Mutations in a minibinder against an Oceanospirillales HEAT repeat-containing protein

The starting design is a 69-residue minibinder that rests three strands, a helix and nearby loops against its target, a HEAT repeat-containing protein from Oceanospirillales. All structures and binding outcomes here are computed, not measured.

Target sequence: MSPVTKGICIVMMAWLVAGCANTEPRPVSAKDEPPTEQAAAVAYYVAKLPDRDYVETYGDADNPRPWYTAAEALGEIGKPAIPALVERLDSDDGYELMLALYAMMLASQDPTLQTETGGDFLRLGTVLSEDTNPANRRLALAWWLRYRHLWP

Starting binder sequence: QAVEFYGVDRKGDDLFALFYAENGARRAIKIENASKMTPEEIVKEVKERGRNQNITQEDLDKLLRLLKQ

Modelled complex:
Amino acid sequence: MSPVTKGICIVMMAWLVAGCANTEPRPVSAKDEPPTEQAAAVAYYVAKLPDRDYVETYGDADNPRPWYTAAEALGEIGKPAIPALVERLDSDDGYELMLALYAMMLASQDPTLQTETGGDFLRLGTVLSEDTNPANRRLALAWWLRYRHLWP
Amino acid sequence: QAVEFYGVDRKGDDLFALFYAENGARRAIKIENASKMTPEEIVKEVKERGRNQNITQEDLDKLLRLLKQ
């Protein structure tokens, strides 16, 4: 009678290790869907900021407007998204920079941050474009310097 | 300069609720599958999705009235 304990107990330990919590297999062939866990969602949408095809349109066909999917999602996440967005402010890609600035403005309106900042959310110029990036970047960096102490 | 609701745009099954932001820029809140929702469900979703946007009850009431006409 072979000892059951040498193989089966170890297999039971492997079952516990095989618990889903610490495995994150990369589904290379899976549909590209945003994660639901907050930190993973921030990373996913930040990676999408330079993707010029990750945008939707609305409005009339002769006057369509962009709806920037990644920036809107990051804005909806709010306060937790801001440190990753600040890292993108050094981007050499003007499109990515424009959207990081836009997302940062949206995220700064998070009610939690507004309570902490006394309503001093990031206010950029009315025009969102690559041409306004230098001025808007200065505003965003000044805002970050005032409030970065609100993150660990 | 409060956010101000000014209309909707329906695109396929989706709806975009349209607002002027505090700085005067146009903003939109997207509601997926709005064609399958009641007006009250759409308004509730706009409130949740726009929780960071300073949307007032007056704006939500205007949206509801528009959806019911």

On the binder's strands, Phe16, Leu18, Ala28 and Lys30 cover an aromatic patch formed by target Tyr58 and Trp67, and Lys30 also pairs with target Glu56. Binder Arg27 and Arg49 form salt bridges with Glu72 and Glu76, respectively, on a target helix. In the loops, binder Asn52 sits against the end of that helix and binder Glu22 pairs with target Arg123. Each step mutates the working design, meaning the best so far, and is compared with it.

1. This step looks at R27K, which is predicted to reduce binding. Arg27, on the binder's third strand, forms a salt bridge with target Glu72 and a hydrogen bond with target Tyr102. Lysine keeps the bridge and leans on target Leu106, but the hydrogen bond goes, as does the packing of binder Lys30 against target Glu56. Arginine's broader head probably serves both partners more easily. Arg27 stays.

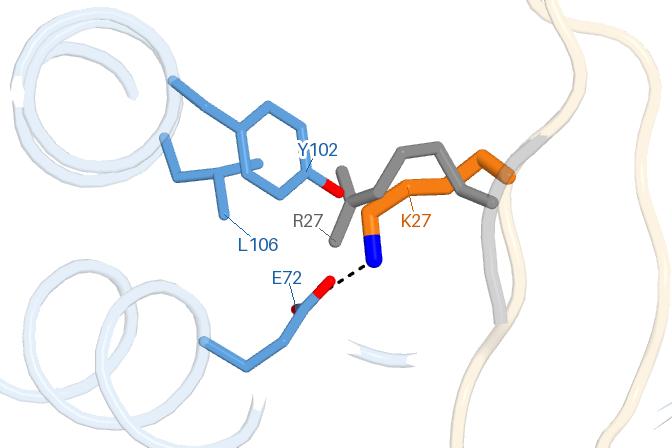
R27K beside target Glu72, Tyr102 and Leu106, with the old side chain in gray, the new one in orange and target residues in blue. Dashes in these pictures mark polar contacts in a single prediction; the description keeps to bonds found in a majority of the models.

2. Predicted binding by the N23D variant resembles that of the working design. Asn23, in a binder loop, only grazes target Thr126, and aspartate finds no lasting contact. In this setting there seems to be little to gain or lose, and the mutation is not kept.

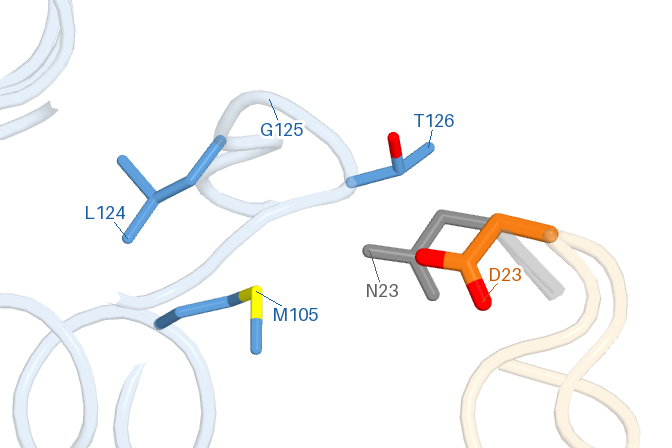
N23D with target Met105, Leu124, Gly125 and Thr126.

3. What D9N/F16L/R49Q produces is much weaker predicted binding. In the working design, Asp9 hydrogen-bonds to the backbone of target Gly59, Phe16 lies against target Tyr58 and Trp67, and Arg49 pairs with target Glu76. The variant cannot be placed reliably on the target. Losing the aromatic ring or the salt bridge could be costly, but the three effects cannot be separated, and the set is dropped.

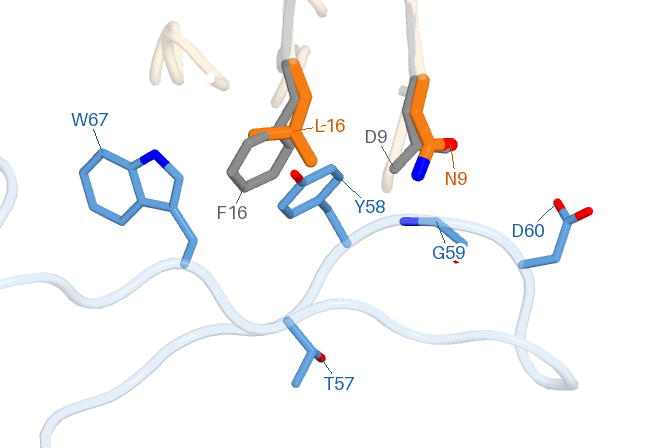
F16L and D9N laid onto the earlier design's pose, near target Tyr58, Gly59 and Trp67.

4. The E22K/R26F/A28V variant is predicted to bind far less tightly than the working design. Binder Glu22 originally touches target Phe121 and pairs with target Arg123, which lysine might repel. Binder Arg26 lies against target Arg65 despite their like charges, and binder Ala28 tucks against target Tyr58 while its backbone bonds to target Trp67. Valine might crowd that spot, but the variant has no dependable placement to confirm any cause. None is kept.

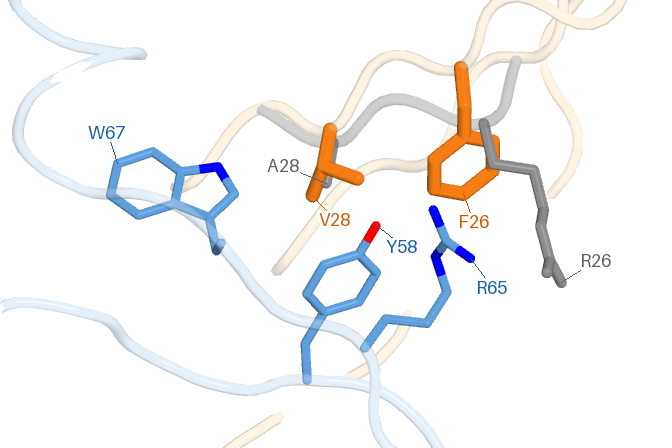
A28V and R26F laid onto the earlier design's pose, with target Tyr58, Arg65 and Trp67.

5. For K30E, the prediction is sharply reduced binding. Lys30, on the binder's third strand, runs along target Trp67 and Glu56 and forms a salt bridge with the latter. With glutamate, no clear binding arrangement emerges. The likely reason is the loss of that bridge, compounded by setting two negative charges together. Lys30 stays.

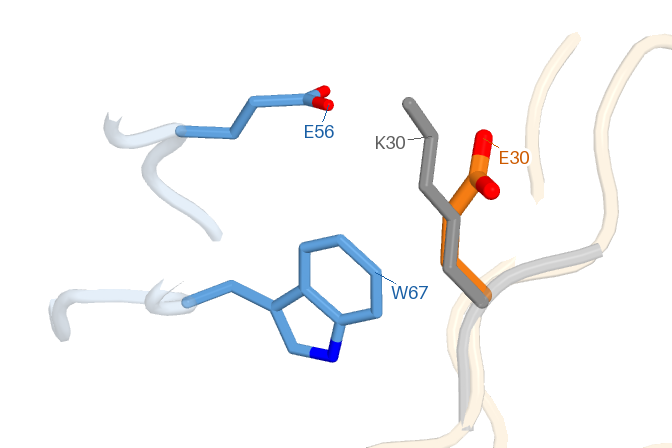
K30E laid onto the earlier design's pose, beside target Glu56 and Trp67.

6. Modelled binding by the A25G/K30F/N52T variant trails that of the working design by a wide margin. Binder Ala25 has no persistent contact, whereas binder Asn52 hydrogen-bonds to the backbone of target Gly75 and Glu76 and rests on target Asp110 and Pro111. The variant's position is uncertain. Phenylalanine, like glutamate at position 30, cannot form a salt bridge with target Glu56, though the other mutations may share the blame. The set is discarded.

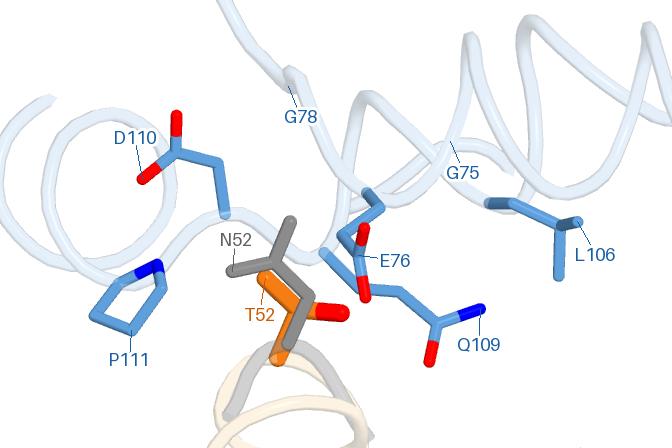
N52T laid onto the earlier design's pose, near target Gly75, Glu76, Asp110 and Pro111.

7. R51K produces essentially unaltered binding in the prediction. Binder Arg51, in the loop after the first helix, only brushes target Glu76 and Pro111, and lysine brushes Pro111 alone. Keeping the charge at a lightly engaged position appears to change little. The working design retains arginine.

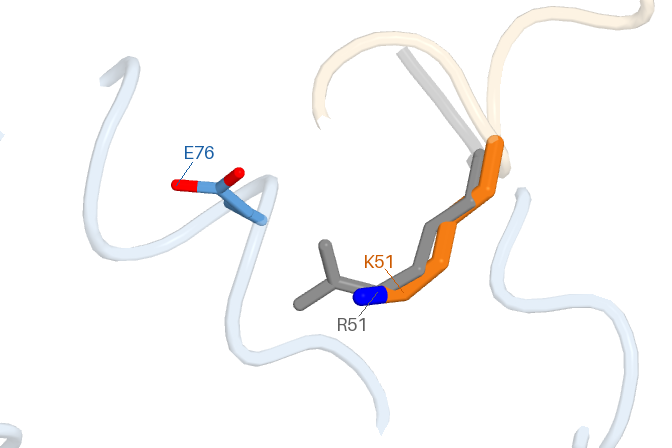
R51K beside target Glu76.

8. The Q53H variant is predicted to bind far more tightly than the working design. Gln53, in the same binder loop, makes only glancing contact with target Leu106 and Gln109. Histidine hydrogen-bonds to target Glu72 and settles against Leu106. Its ring offers both a polar nitrogen and a flat face, which plausibly suits a site where an acid neighbours a hydrophobic side chain. Elsewhere, binder Asn54 gains a hydrogen bond to target Gln114, and binder Asp14 no longer sits close to the like charge of target Glu56. Q53H joins the working design.

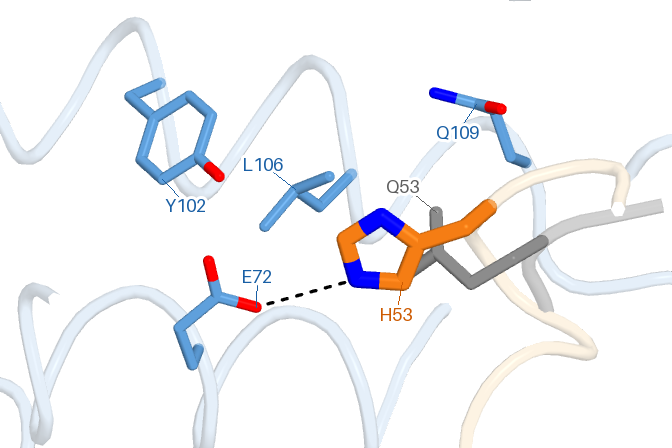
Q53H with target Glu72, Tyr102, Leu106 and Gln109.

9. This step tests D9E/R27F/R51V, and the prediction is greatly reduced binding. In the updated working design, Asp9 and Arg51 hydrogen-bond to the backbones of target Gly59 and Glu76, respectively, and Arg27 rests on target Tyr102. The variant finds no convincing placement. Removing two positive charges near an acidic helix may hurt, as may lengthening residue 9, but neither is tested separately. All three mutations are dropped.

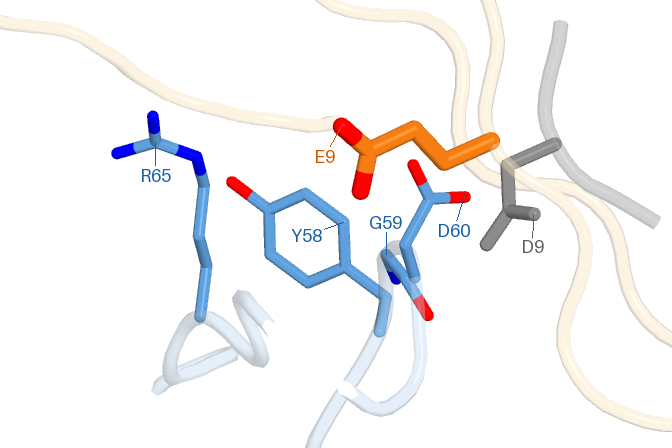
D9E with target Tyr58, Gly59, Asp60 and Arg65.

10. Computed binding by the N23D variant, now made with His53 present, falls far behind that of the working design. Here the backbone of binder Asn23 hydrogen-bonds to target Thr126, while aspartate merely skims target Gly125 and Thr126. The contrast with step 2 may arise because the loop now has a bond to lose. The mutation is not adopted.

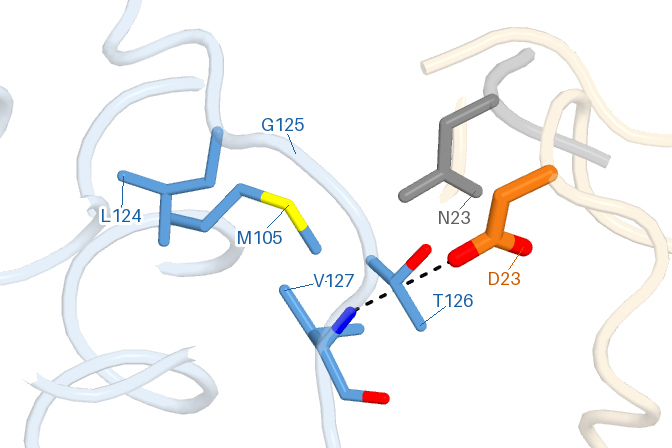
N23D near target Gly125, Thr126 and Val127.

11. What F16Y/E22H/N23M yields is far weaker predicted binding. The mutations alter binder Phe16 on target Tyr58 and Trp67, binder Glu22 in its salt bridge with target Arg123, and binder Asn23 at target Thr126. The new complex is too uncertain for its contacts to be read. An added hydroxyl may fit the aromatic patch poorly, or the loop may lose its hold. The working design is unchanged.

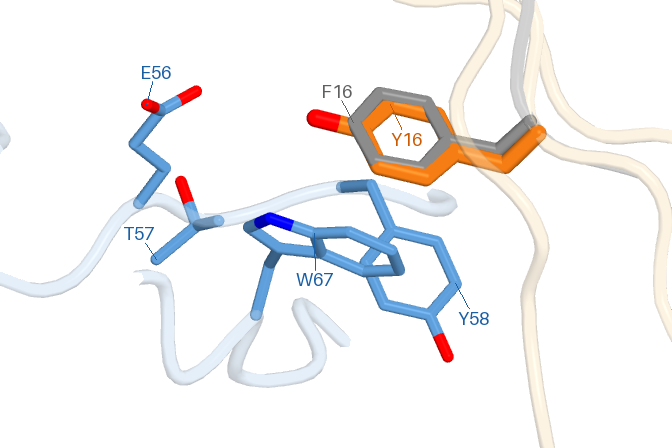
F16Y with target Glu56, Thr57, Tyr58 and Trp67.

12. The N23D/A25S/L66H variant is expected to bind more tightly than the working design. Binder Asp23 trades the backbone bond to target Thr126 for packing against that residue and a hydrogen bond to the backbone of target Val127. Binder residue 25 shifts its faint contact from target Thr126 to Val127 and Leu128, while residue 66, on the binder's second helix, has no stable target contact before or after. Binder Asn54 loses its bond to target Gln114. Since N23D alone fares badly in step 10, one or both companions presumably help seat the aspartate, though their contacts do not show how. All three are carried forward.

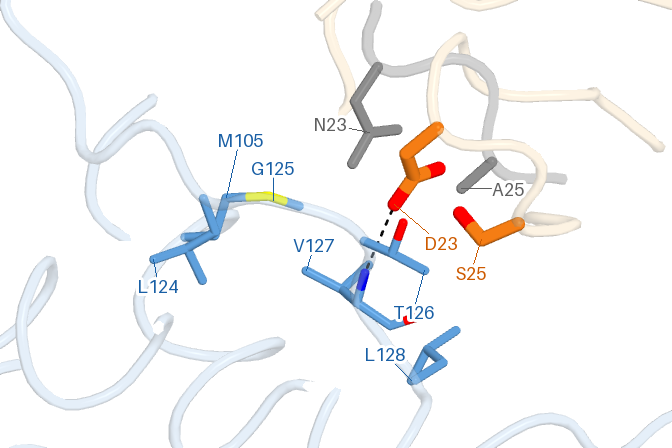
N23D and A25S near target Thr126, Val127 and Leu128.

13. With R26M/R49Y/N52H, the computed call is strongly reduced binding. Binder Met26 removes a like charge beside target Arg65 and adds contact with target Tyr58. Binder Tyr49 still touches target Glu76 but cannot form the salt bridge. Binder His52 also lies against Glu76, giving up asparagine's bond to the target Gly75 backbone and its contact with target Gln109 and Asp110. The binder shifts, and its Arg51 loses a salt bridge that it now makes to Glu76 in the working design. These polar losses probably outweigh any relief at position 26, and the set is rejected.

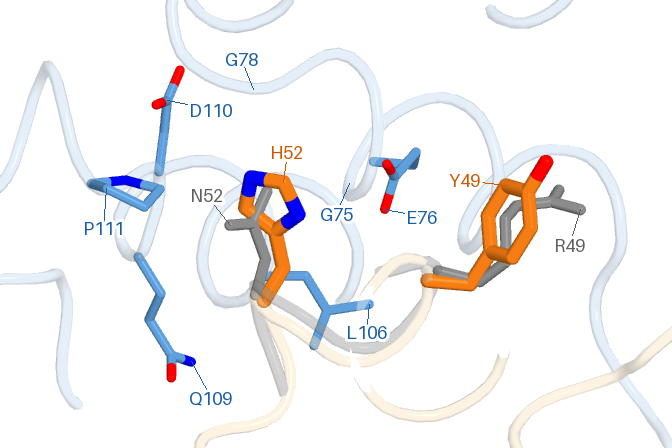
N52H and R49Y near target Gly75, Glu76, Gln109 and Asp110.

14. Predicted binding by the H53L variant lags far behind that of the working design. Leucine cannot replace histidine's hydrogen bond to target Glu72 and, although hydrophobic, also leaves target Leu106, just grazing target Gln109. Binder Asp23 loses hold of target Thr126 and Val127, and binder Arg27 comes off target Tyr102. This suggests that His53, which stays, helps position other parts of the interface.

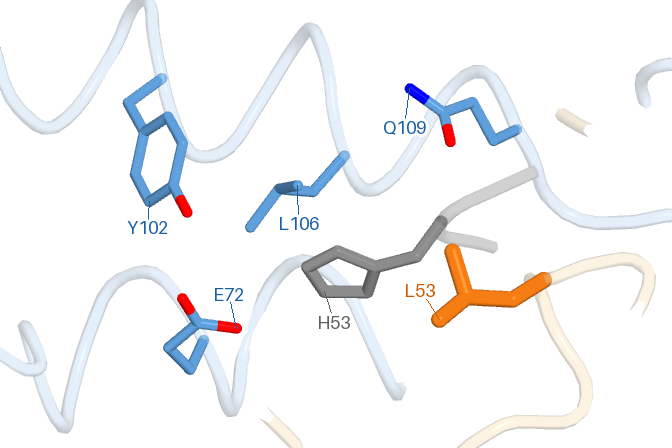
H53L with target Glu72, Tyr102, Leu106 and Gln109.

15. D9L/D23Y/I29K produces much weaker modelled binding. It removes the binder aspartates that hydrogen-bond to the backbones of target Gly59 and Val127, and adds a charge at binder residue 29, where isoleucine lightly touches target Trp67. The variant has no trustworthy placement, so the loss of those small polar side chains is only a plausible cause. The mutations are left behind.

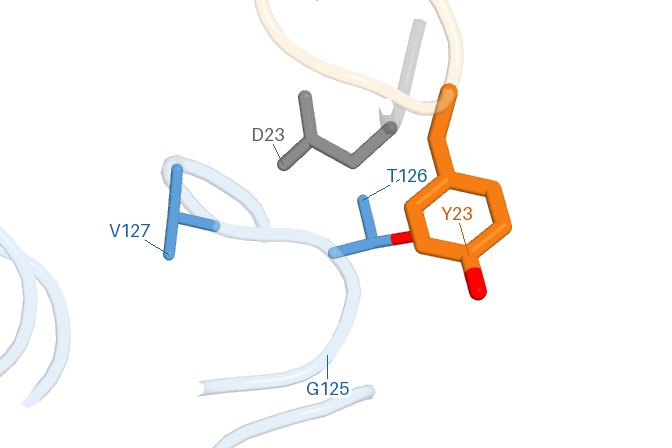
D23Y laid onto the earlier design's pose, with target Gly125, Thr126 and Val127.

16. The R51Y variant is predicted to bind less tightly than the working design. Binder Arg51 holds target Glu76 through a salt bridge and a hydrogen bond to its backbone. Tyrosine instead rests on target Pro111, and binder Arg49 stops packing against Glu76. New contacts appear from binder Asp9, Asp23 and Asn52 to target Tyr58, Thr126 and Leu106, respectively, but apparently do not compensate. Arg51 stays.

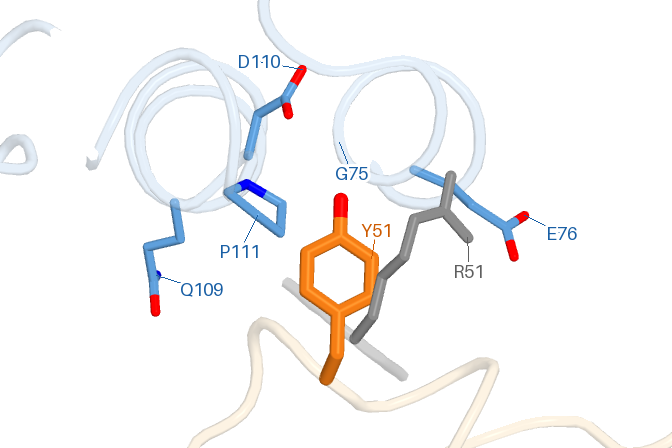
R51Y near target Glu76, Asp110 and Pro111.

17. This step looks at H53R, which is predicted to reduce binding greatly. Arginine keeps histidine's contact with target Leu106 and replaces its hydrogen bond to target Glu72 with a salt bridge, so the local contacts do not explain the drop. As with H53L, however, binder Asp23 loses its contacts with target Thr126 and Val127. Histidine's compact shape may let both binder loops engage at once. His53 is retained.

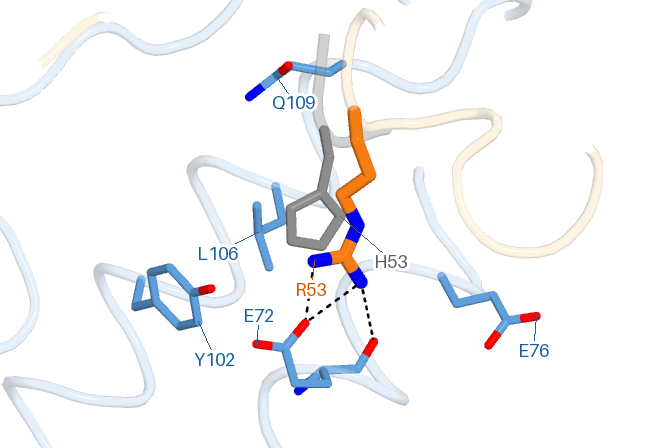
H53R near target Glu72, Glu76, Tyr102 and Leu106.

The best design overall comes from step 12 and carries N23D/A25S/Q53H/L66H. It is predicted to bind far better than the starting design, and its interface is modelled with confidence.

Final binder sequence: QAVEFYGVDRKGDDLFALFYAEDGSRRAIKIENASKMTPEEIVKEVKERGRNHNITQEDLDKLLRHLKQ

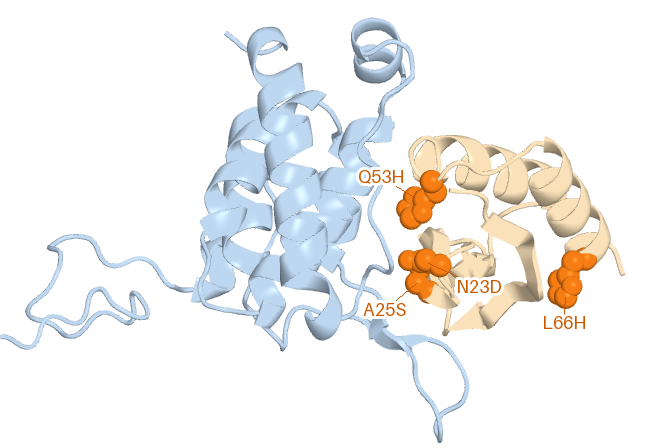
The whole final complex, with the target in pale blue, the binder in pale orange and side chains that differ from the start as orange spheres.

The predictions most clearly favor histidine at binder position 53, bonding to target Glu72 while lying against target Leu106. Glutamine, leucine and arginine all fare much worse. They also favor positive side chains facing the target's acids: binder Lys30 at target Glu56, and binder Arg49 and Arg51 at target Glu76. Of these, Lys30 and Arg51 have support from single mutations, as does binder Arg27 beside target Tyr102.

The favored design covers target Tyr58 and Trp67 with the nonpolar binder residues Phe16, Leu18 and Ala28, and reaches the target's backbone with the short polar binder residues Asp9, Asp23 and Asn52. Support for these comes from modelled contacts and combined mutations, and Asp23 is favored only in the company of A25S/L66H. The predictions argue against reversing the charge at binder position 30, replacing the arginines around target Glu76 with aromatic residues, and accepting an attractive local contact that loosens the binder's hold elsewhere.